User: The target is the UBC core domain of Drosophila yakuba crossbronx: QQEYKILAEYKMIESEKLSGIYVIPSYVNSLQWFGVFFGRQGLYMESVFRFTILLPDRFPDDKSLPTIIFQQDVIHPHVCPYTHSLDVSHAFPEWRCGEDHLWQLLKYLQAIFSDPLDSIRGIEVDKLKNSEAAELLITNKEEYMARVQKNIKESKD

The starting binder is a nanobody: QLQLQESGPGLVKPSETLSLTCTVSGGSVSSEKYNWGWIRQPPGKGLEWIGHINFQGFTFYNPSLENRVTISVDTSKNQFSLKLSSVTAADTAVYYCARNDLLGDNPLDVDYRGQGTLVTVSS

Co-folded model of the target and the binder:
């Protein structure tokens, strides 16, 4: 049954002991999870970004990627400014059933926020969900950080 | 079959608030698969995205308009609405309500839109 497999995914996350990311399935819909990311280093230090995970209908036996949507504006080259969605497709071109797990996705989220400049290495700017953010990060880090600080302040409300 | 119908006044005085409602039939504004929003086309110009709202109630606005725009949803009537404050003649346009895919990264690439309604800002 799908419910047991979803519970197994949750238990894997607990056993990985990911510091600074916490998720819980919705009580009424186990295909919708709520999460919070605590930035512990780098440009996003002290952030408290809340997000939603939408699991595809047949998860974990679904080839479609899980969806992560932030609950506020978050400037990042991999975050779409029009939807708040996180682009994970550069690390997960498809969901490999039985091999890919949510804890890996969450670890990827931590990695790209720890080092946003490294996260765009080798990717053409026009392939990024927020190419303007990527250009700003490269050419005007001061302005990028000012926008990040605005996001961080909003996250603490 | 999904249908989107704009309603509201076609004439608005400068400095007042433009207010439009979109009635959705053949679908639900609460669907977690879609964003619901507004685009406009000023006379002789291209389409301009105004904003949209997702199933969680988060609103996304064109930065050039964000201080004047409010988009909201009434789930009991299966409607969503636009308020644009402090209008000027530059806000004269055909206004369309629209549905986008939840993950669509081009907000003008809508999968359904209404017939459009001309709103003229004039004394």
């Amino acid at each position: 049954q799908q419910e047991y497999k979803i519970l197994a995914e949750y238990k894997m996350i607990e056993s990985e002991k990911l510091s600074g990311i916490y998720v819980i399935p919705s009580y009424v819909n186990s295909l919708q999870w709520f999460g919070v990311f605590f930035g512990r280093q780098g440009l996003y230090m002290e952030s408290v970004f809340r997000f939603t995970i939408l699991l595809p209908d047949r998860f974990p036996d679904d080839k479609s990627l899980p969806t992560i949507i932030f609950q506020q504006d978050v400037i990042h080259p991999h975050v779409c400014p029009y939807t708040h969605s996180l682009d994970v497709s550069h690390a997960f071109p498809e969901w490999r059933c039985g091999e890919d797990h949510l804890w890996q996705l969450l670890k990827y989220l931590q990695a790209i926020f720890s080092d946003p400049l490294d996260s765009i290495r080798g990717i053409e700017v026009d392939k990024l969900k927020n190419s303007e953010a990527a250009e700003l990060l490269i050419t005007n880090k001061e302005e990028y950080m000012a926008r990040v600080q605005k996001n961080i302040k909003e996250s603490k409300d | 079959q999904l249908q989107l119908q704009e309603s509201g006044p076609g004439l608005v005085k400068p400095s007042e608030t433009l207010s439009l409602t979109c009635t959705v039939s053949g679908g639900s504004v609460s669907s977690e698969k879609y964003n619901w929003g507004w685009i406009r086309q000023p006379p002789g110009k291209g389409l301009e995205w105004i904003g949209h709202i997702n199933f969680q109630g988060f609103t996304f606005y064109n930065p050039s308009l964000e201080n004047r725009v409010t988009i909201s949803v009434d789930t009991s009537k299966n409607q969503f609405s636009l308020k644009l404050s402090s209008v000027t003649a530059a806000d004269t346009a055909v206004y369309y309500c629209a549905r986008n895919d939840l993950l669509g990264d081009n907000p003008l690439d809508v999968d359904y839109r209404g017939q459009g309604t001309l709103v003229t800002v004039s004394s």

Where do they meet?

Expert: The site combines strands and loops. On the target's strands, binder F55 meets L54, Q56 hydrogen-bonds to T52, and L102 and L103 rest on I69 and T67. Binder W49, H52, F58, F60 and P107 gather around the target loop spanning Y82 to H84. Numbering runs sequentially along each chain and follows no antibody scheme. Every structure and binding effect here is computed, not measured.

User: Binder N35, in CDR1, only grazes target T83. How does N35→Y rate as a modification?

Expert: Very harmful to binding, the prediction says. The variant has no reliable pose, so there are no new contacts to read. A tyrosine ring may be too large for the space beside the target loop. The starting design remains the current lead.

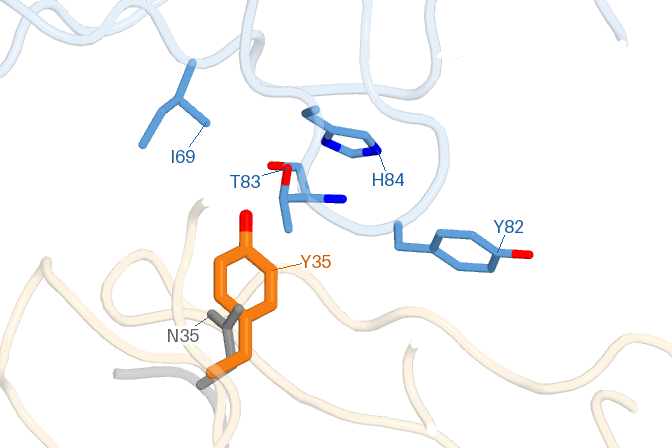
Binder N35→Y near target I69, Y82, T83 and H84, with the old side chain gray, the new one orange and target residues blue. These views use one predicted model apiece and draw its polar contacts as dashes; the text goes by what most predictions agree on, which may be fewer bonds.

User: Binder Q56, in CDR2, hydrogen-bonds to target T52. Should the Q56→H variant bind worse than the current lead?

Expert: No, it is predicted to bind far better, and it becomes the current lead. H56 keeps the hydrogen bond and also lies against target I69 and Q71. Next door, binder F55 gains contact with target T52 and I69, although binder L103 leaves target T67. Histidine probably suits this partly polar, partly greasy patch because it combines hydrogen-bonding nitrogens with a flat packing surface.

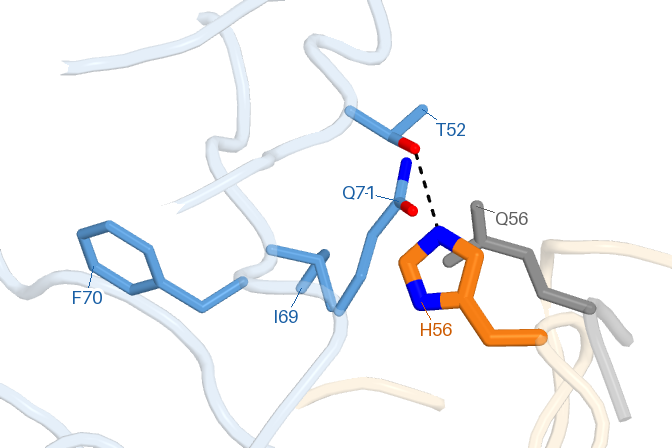
Binder Q56→H with target T52, I69, F70 and Q71.

User: Binder G104, in CDR3, just brushes target T83. How would you classify G104→S?

Expert: Affinity-enhancing, by prediction, so S104 is carried forward. Serine also makes only marginal contact with target T83, but binder L103 returns to target T67. Replacing flexible glycine may steady CDR3 and help position that leucine.

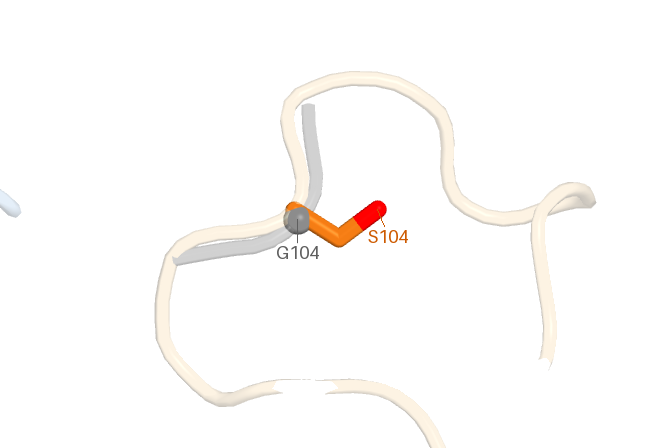
The binder substitution G104→S, with no target residue near enough to draw.

User: Does S104→A, at that same glancing contact, bring stronger binding than the current lead?

Expert: No, predicted binding is about the same, and serine stays. Alanine skims target T83 just as serine does, which suggests that a small side chain matters more here than the hydroxyl.

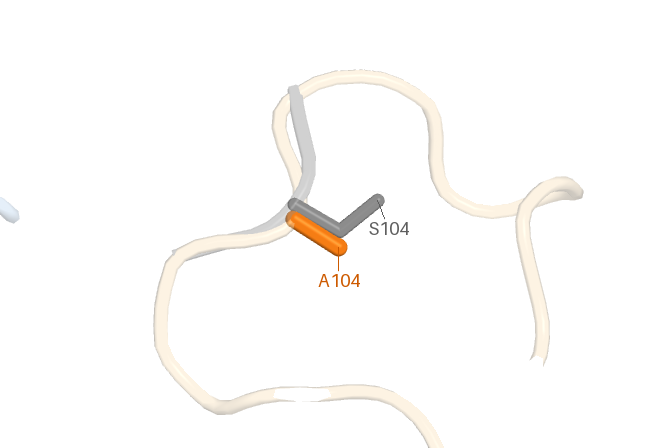
The binder substitution S104→A, with no target residue near enough to draw.

User: In the current lead, binder N35 lightly touches target Y82 and T83. Rate N35→G.

Expert: Strongly harmful, most likely, so N35 stays. Glycine makes no lasting target contact. Binder H52 loses its packing against target Y82, while binder E32 leaves target L54 to pack against and hydrogen-bond with target Q32. These shifts suggest that asparagine helps organize the binding surface despite touching little itself.

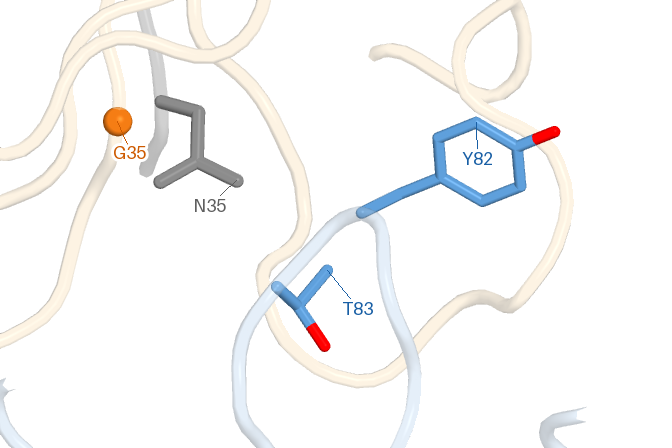
Binder N35→G with target Y82 and T83.

User: Binder H56 engages target T52, I69 and Q71, and D105, in CDR3, forms a salt bridge with target K129. Should H56→Q with D105→S bind worse than the current lead?

Expert: Yes, far worse in the prediction, and the pair is dropped. Q56 retains only the hydrogen bond to target T52, and S105 merely grazes target C80, Y82 and K129. Binder F55 loses target T52 and I69, and binder F58 loses target D73. Either the reduced packing or the missing salt bridge could be responsible; this variant cannot separate them.

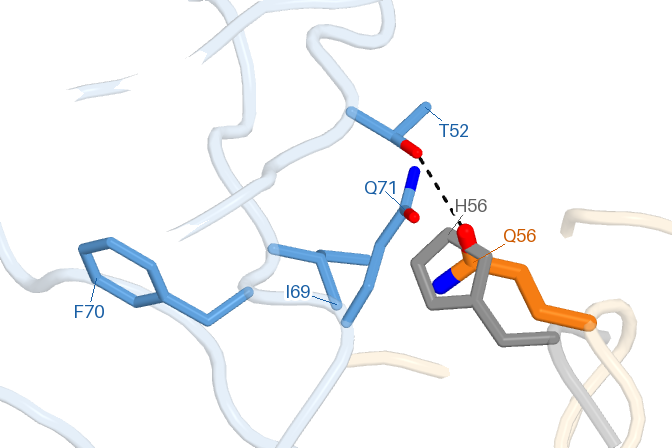
Binder H56→Q with target T52, I69, F70 and Q71.

User: Then classify D105→S alone, replacing the aspartate that pairs with target K129.

Expert: Neutral, as computed, so the current lead is unchanged. Serine again has only faint contact with target C80, Y82 and K129. The salt bridge seems to add little, perhaps because water competes well for both charges. That points to H56→Q as the main cause of the previous loss.

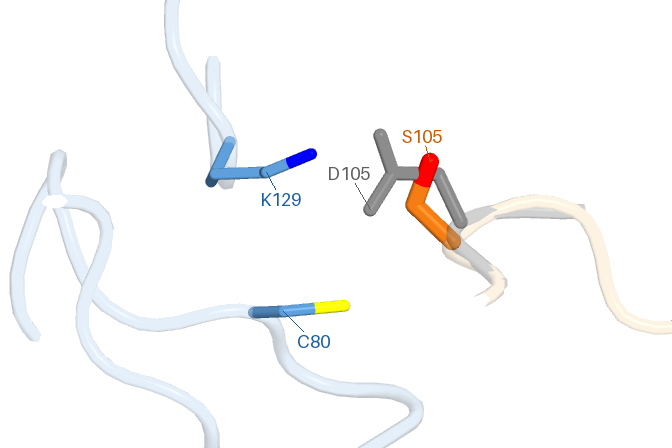
Binder D105→S with target C80 and K129.

User: Binder E32, in CDR1, rests on target L54, while F60, in CDR2, covers target P81, Y82, T83 and H84. Does E32→A with F60→L strengthen binding?

Expert: No, predicted binding weakens greatly, and neither is kept. No dependable pose emerges. Leucine may be unable to replace a broad aromatic face against the loop, but shortening E32 could contribute too.

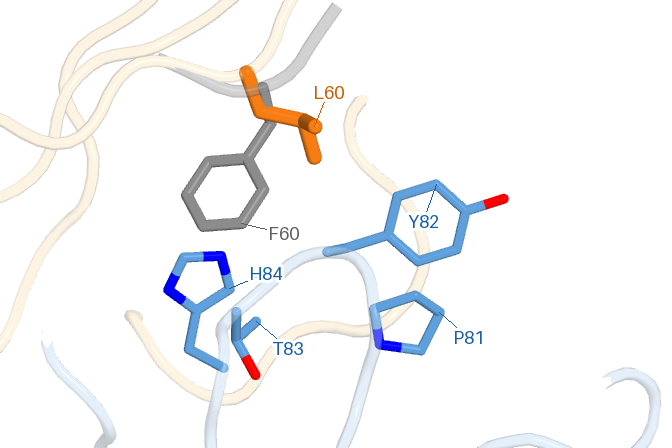
Binder F60→L with target P81, Y82, T83 and H84.

User: Binder H56 hydrogen-bonds to target T52 and packs against I69 and Q71. How does H56→L rate?

Expert: Very harmful, most likely, so histidine stays. Leucine only skims target Q32, T52, I69 and Q71. Binder F55 again loses target T52 and I69, and binder F58 loses target D73. Apparently neither leucine's greasy bulk nor glutamine's hydrogen bond can stand in for a polar ring.

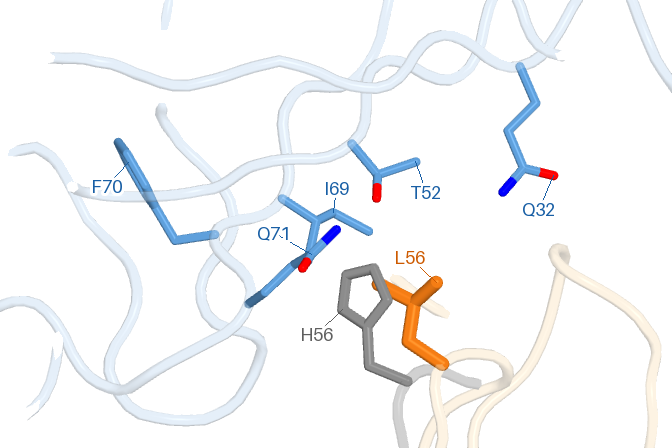
Binder H56→L with target Q32, T52, I69, F70 and Q71.

User: Back at binder N35, with its light touch on target Y82 and T83, should N35→F bind worse than the current lead?

Expert: Yes, it is expected to bind far worse and is set aside. As with tyrosine, no trustworthy pose results, so tyrosine's hydroxyl is unlikely to be the problem. Rings may crowd this position, while glycine may give too little support.

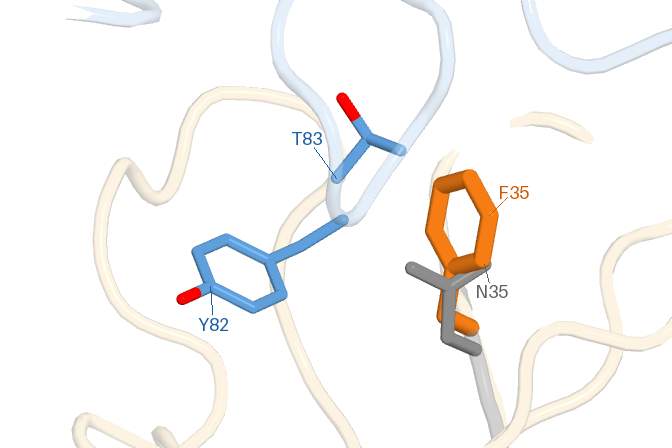
Binder N35→F with target Y82 and T83.

User: Binder E32 lies on target L54, and H56 on target T52, I69 and Q71. Classify E32→D combined with H56→Q.

Expert: Strongly affinity-reducing, by prediction, so the current lead stands. D32 hardly reaches target L54, and Q56 keeps just its bond to target T52. Binder F55 loses target T52 and I69, and binder H52 stops packing against target Y82. This resembles the other variants that replace H56, so it says little about D32 itself.

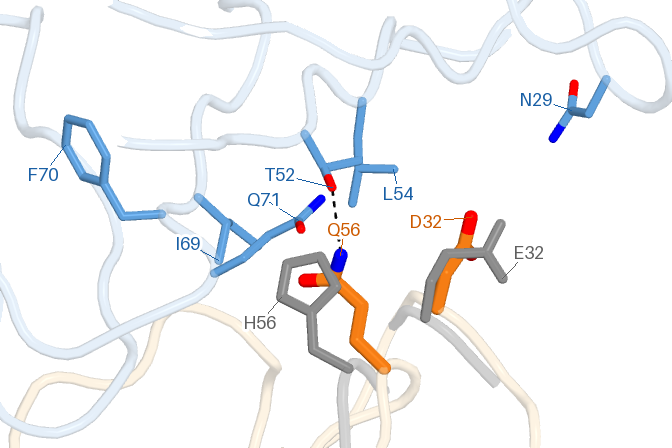
Binder H56→Q and E32→D with target N29, T52, L54, I69, F70 and Q71.

User: Does E32→D with D105→S, changing the residues that meet target L54 and K129, give stronger binding?

Expert: Yes, stronger binding is predicted, and both substitutions join the current lead. D32 holds on to target L54 and adds a hydrogen bond to target Q32, while S105 gives up the salt bridge. Since D105→S alone is neutral, E32→D probably supplies the gain, its shorter chain placing the carboxylate well. That bond is absent in the variant with Q56, so it may depend on the surrounding residues.

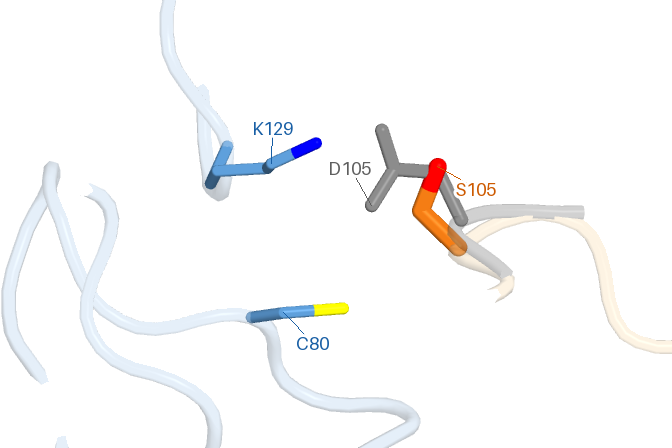
Binder D105→S with target C80 and K129.

User: Binder D32 now touches both target Q32 and L54. Rate D32→Y.

Expert: Harmful, most likely, so aspartate stays. Tyrosine still packs against target L54 but lacks the hydrogen bond to target Q32, which supports the idea that this bond is useful.

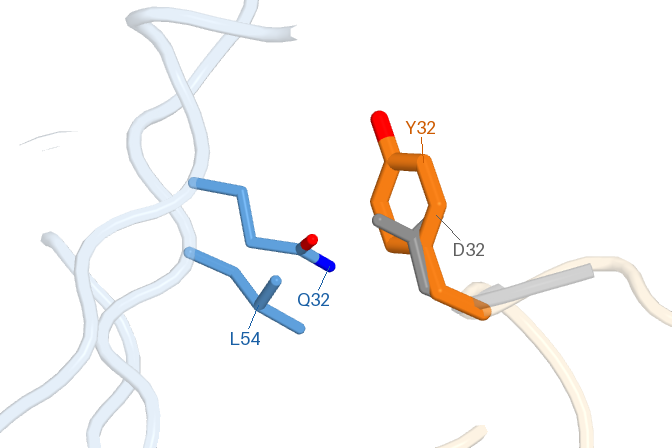
Binder D32→Y with target Q32 and L54.

User: Binder F55 spans target T52, L54 and I69, beside H56 on target T52, I69 and Q71. Should F55→N with H56→S bind worse than the current lead?

Expert: Yes, far worse as modelled, and neither is retained. The pose is too uncertain to assign contacts. Exchanging two rings for small polar groups probably removes much of the packing on the strands, though each substitution's share is unknown.

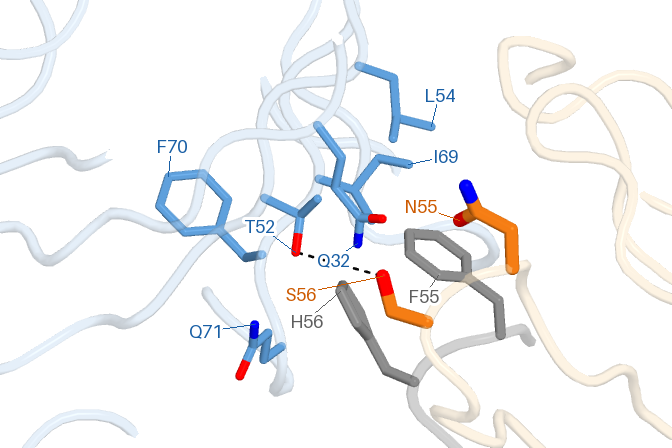
Binder F55→N and H56→S with target Q32, T52, L54, I69, F70 and Q71.

User: Binder S104 has only slight contact with target T83. Classify S104→L.

Expert: Strongly affinity-reducing in the prediction, so serine stays. Leucine grazes target T83 too, and the contacts do not explain the loss. With serine and alanine comparable and glycine poorer, the loop may need some restraint but have little room.

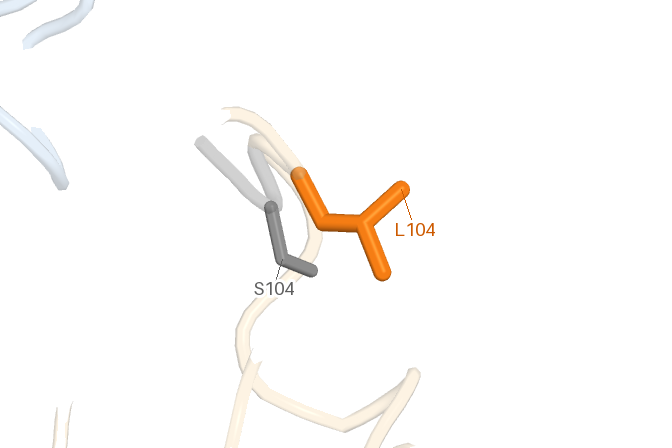
The binder substitution S104→L, with no target residue near enough to draw.

User: Which variant ranks highest overall?

Expert: The one carrying E32→D, Q56→H, G104→S and D105→S. It is predicted to bind far better than the start, with a confidently modelled interface.

Its sequence is: QLQLQESGPGLVKPSETLSLTCTVSGGSVSSDKYNWGWIRQPPGKGLEWIGHINFHGFTFYNPSLENRVTISVDTSKNQFSLKLSSVTAADTAVYYCARNDLLSSNPLDVDYRGQGTLVTVSS

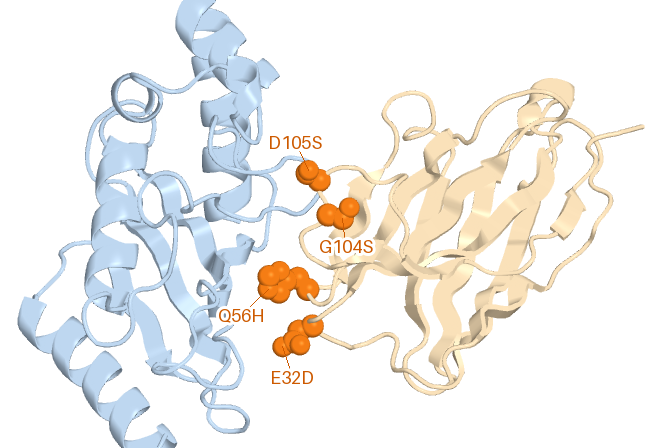
The whole final complex, with the target pale blue, the binder pale orange and side chains that differ from the start as orange spheres.

User: What does this target want from a binder?

Expert: On the strands, the predictions favor a polar ring at binder position 56, where histidine bonds to target T52 and packs against I69 and Q71. Hydrophobic binder F55, L102 and L103 cover nearby target L54, I69 and T67, and a short acidic residue at binder position 32 reaches target Q32. Around the target's Y82 loop, the favored design keeps binder W49, H52, F58, F60 and P107, though none is tested alone.

Lightly touching positions matter too: the predictions favor asparagine at binder position 35 and serine or alanine at 104, while the salt bridge from 105 appears dispensable. They disfavor aromatic rings or glycine at 35, leucine or glycine at 104, tyrosine at 32, and glutamine or leucine at 56.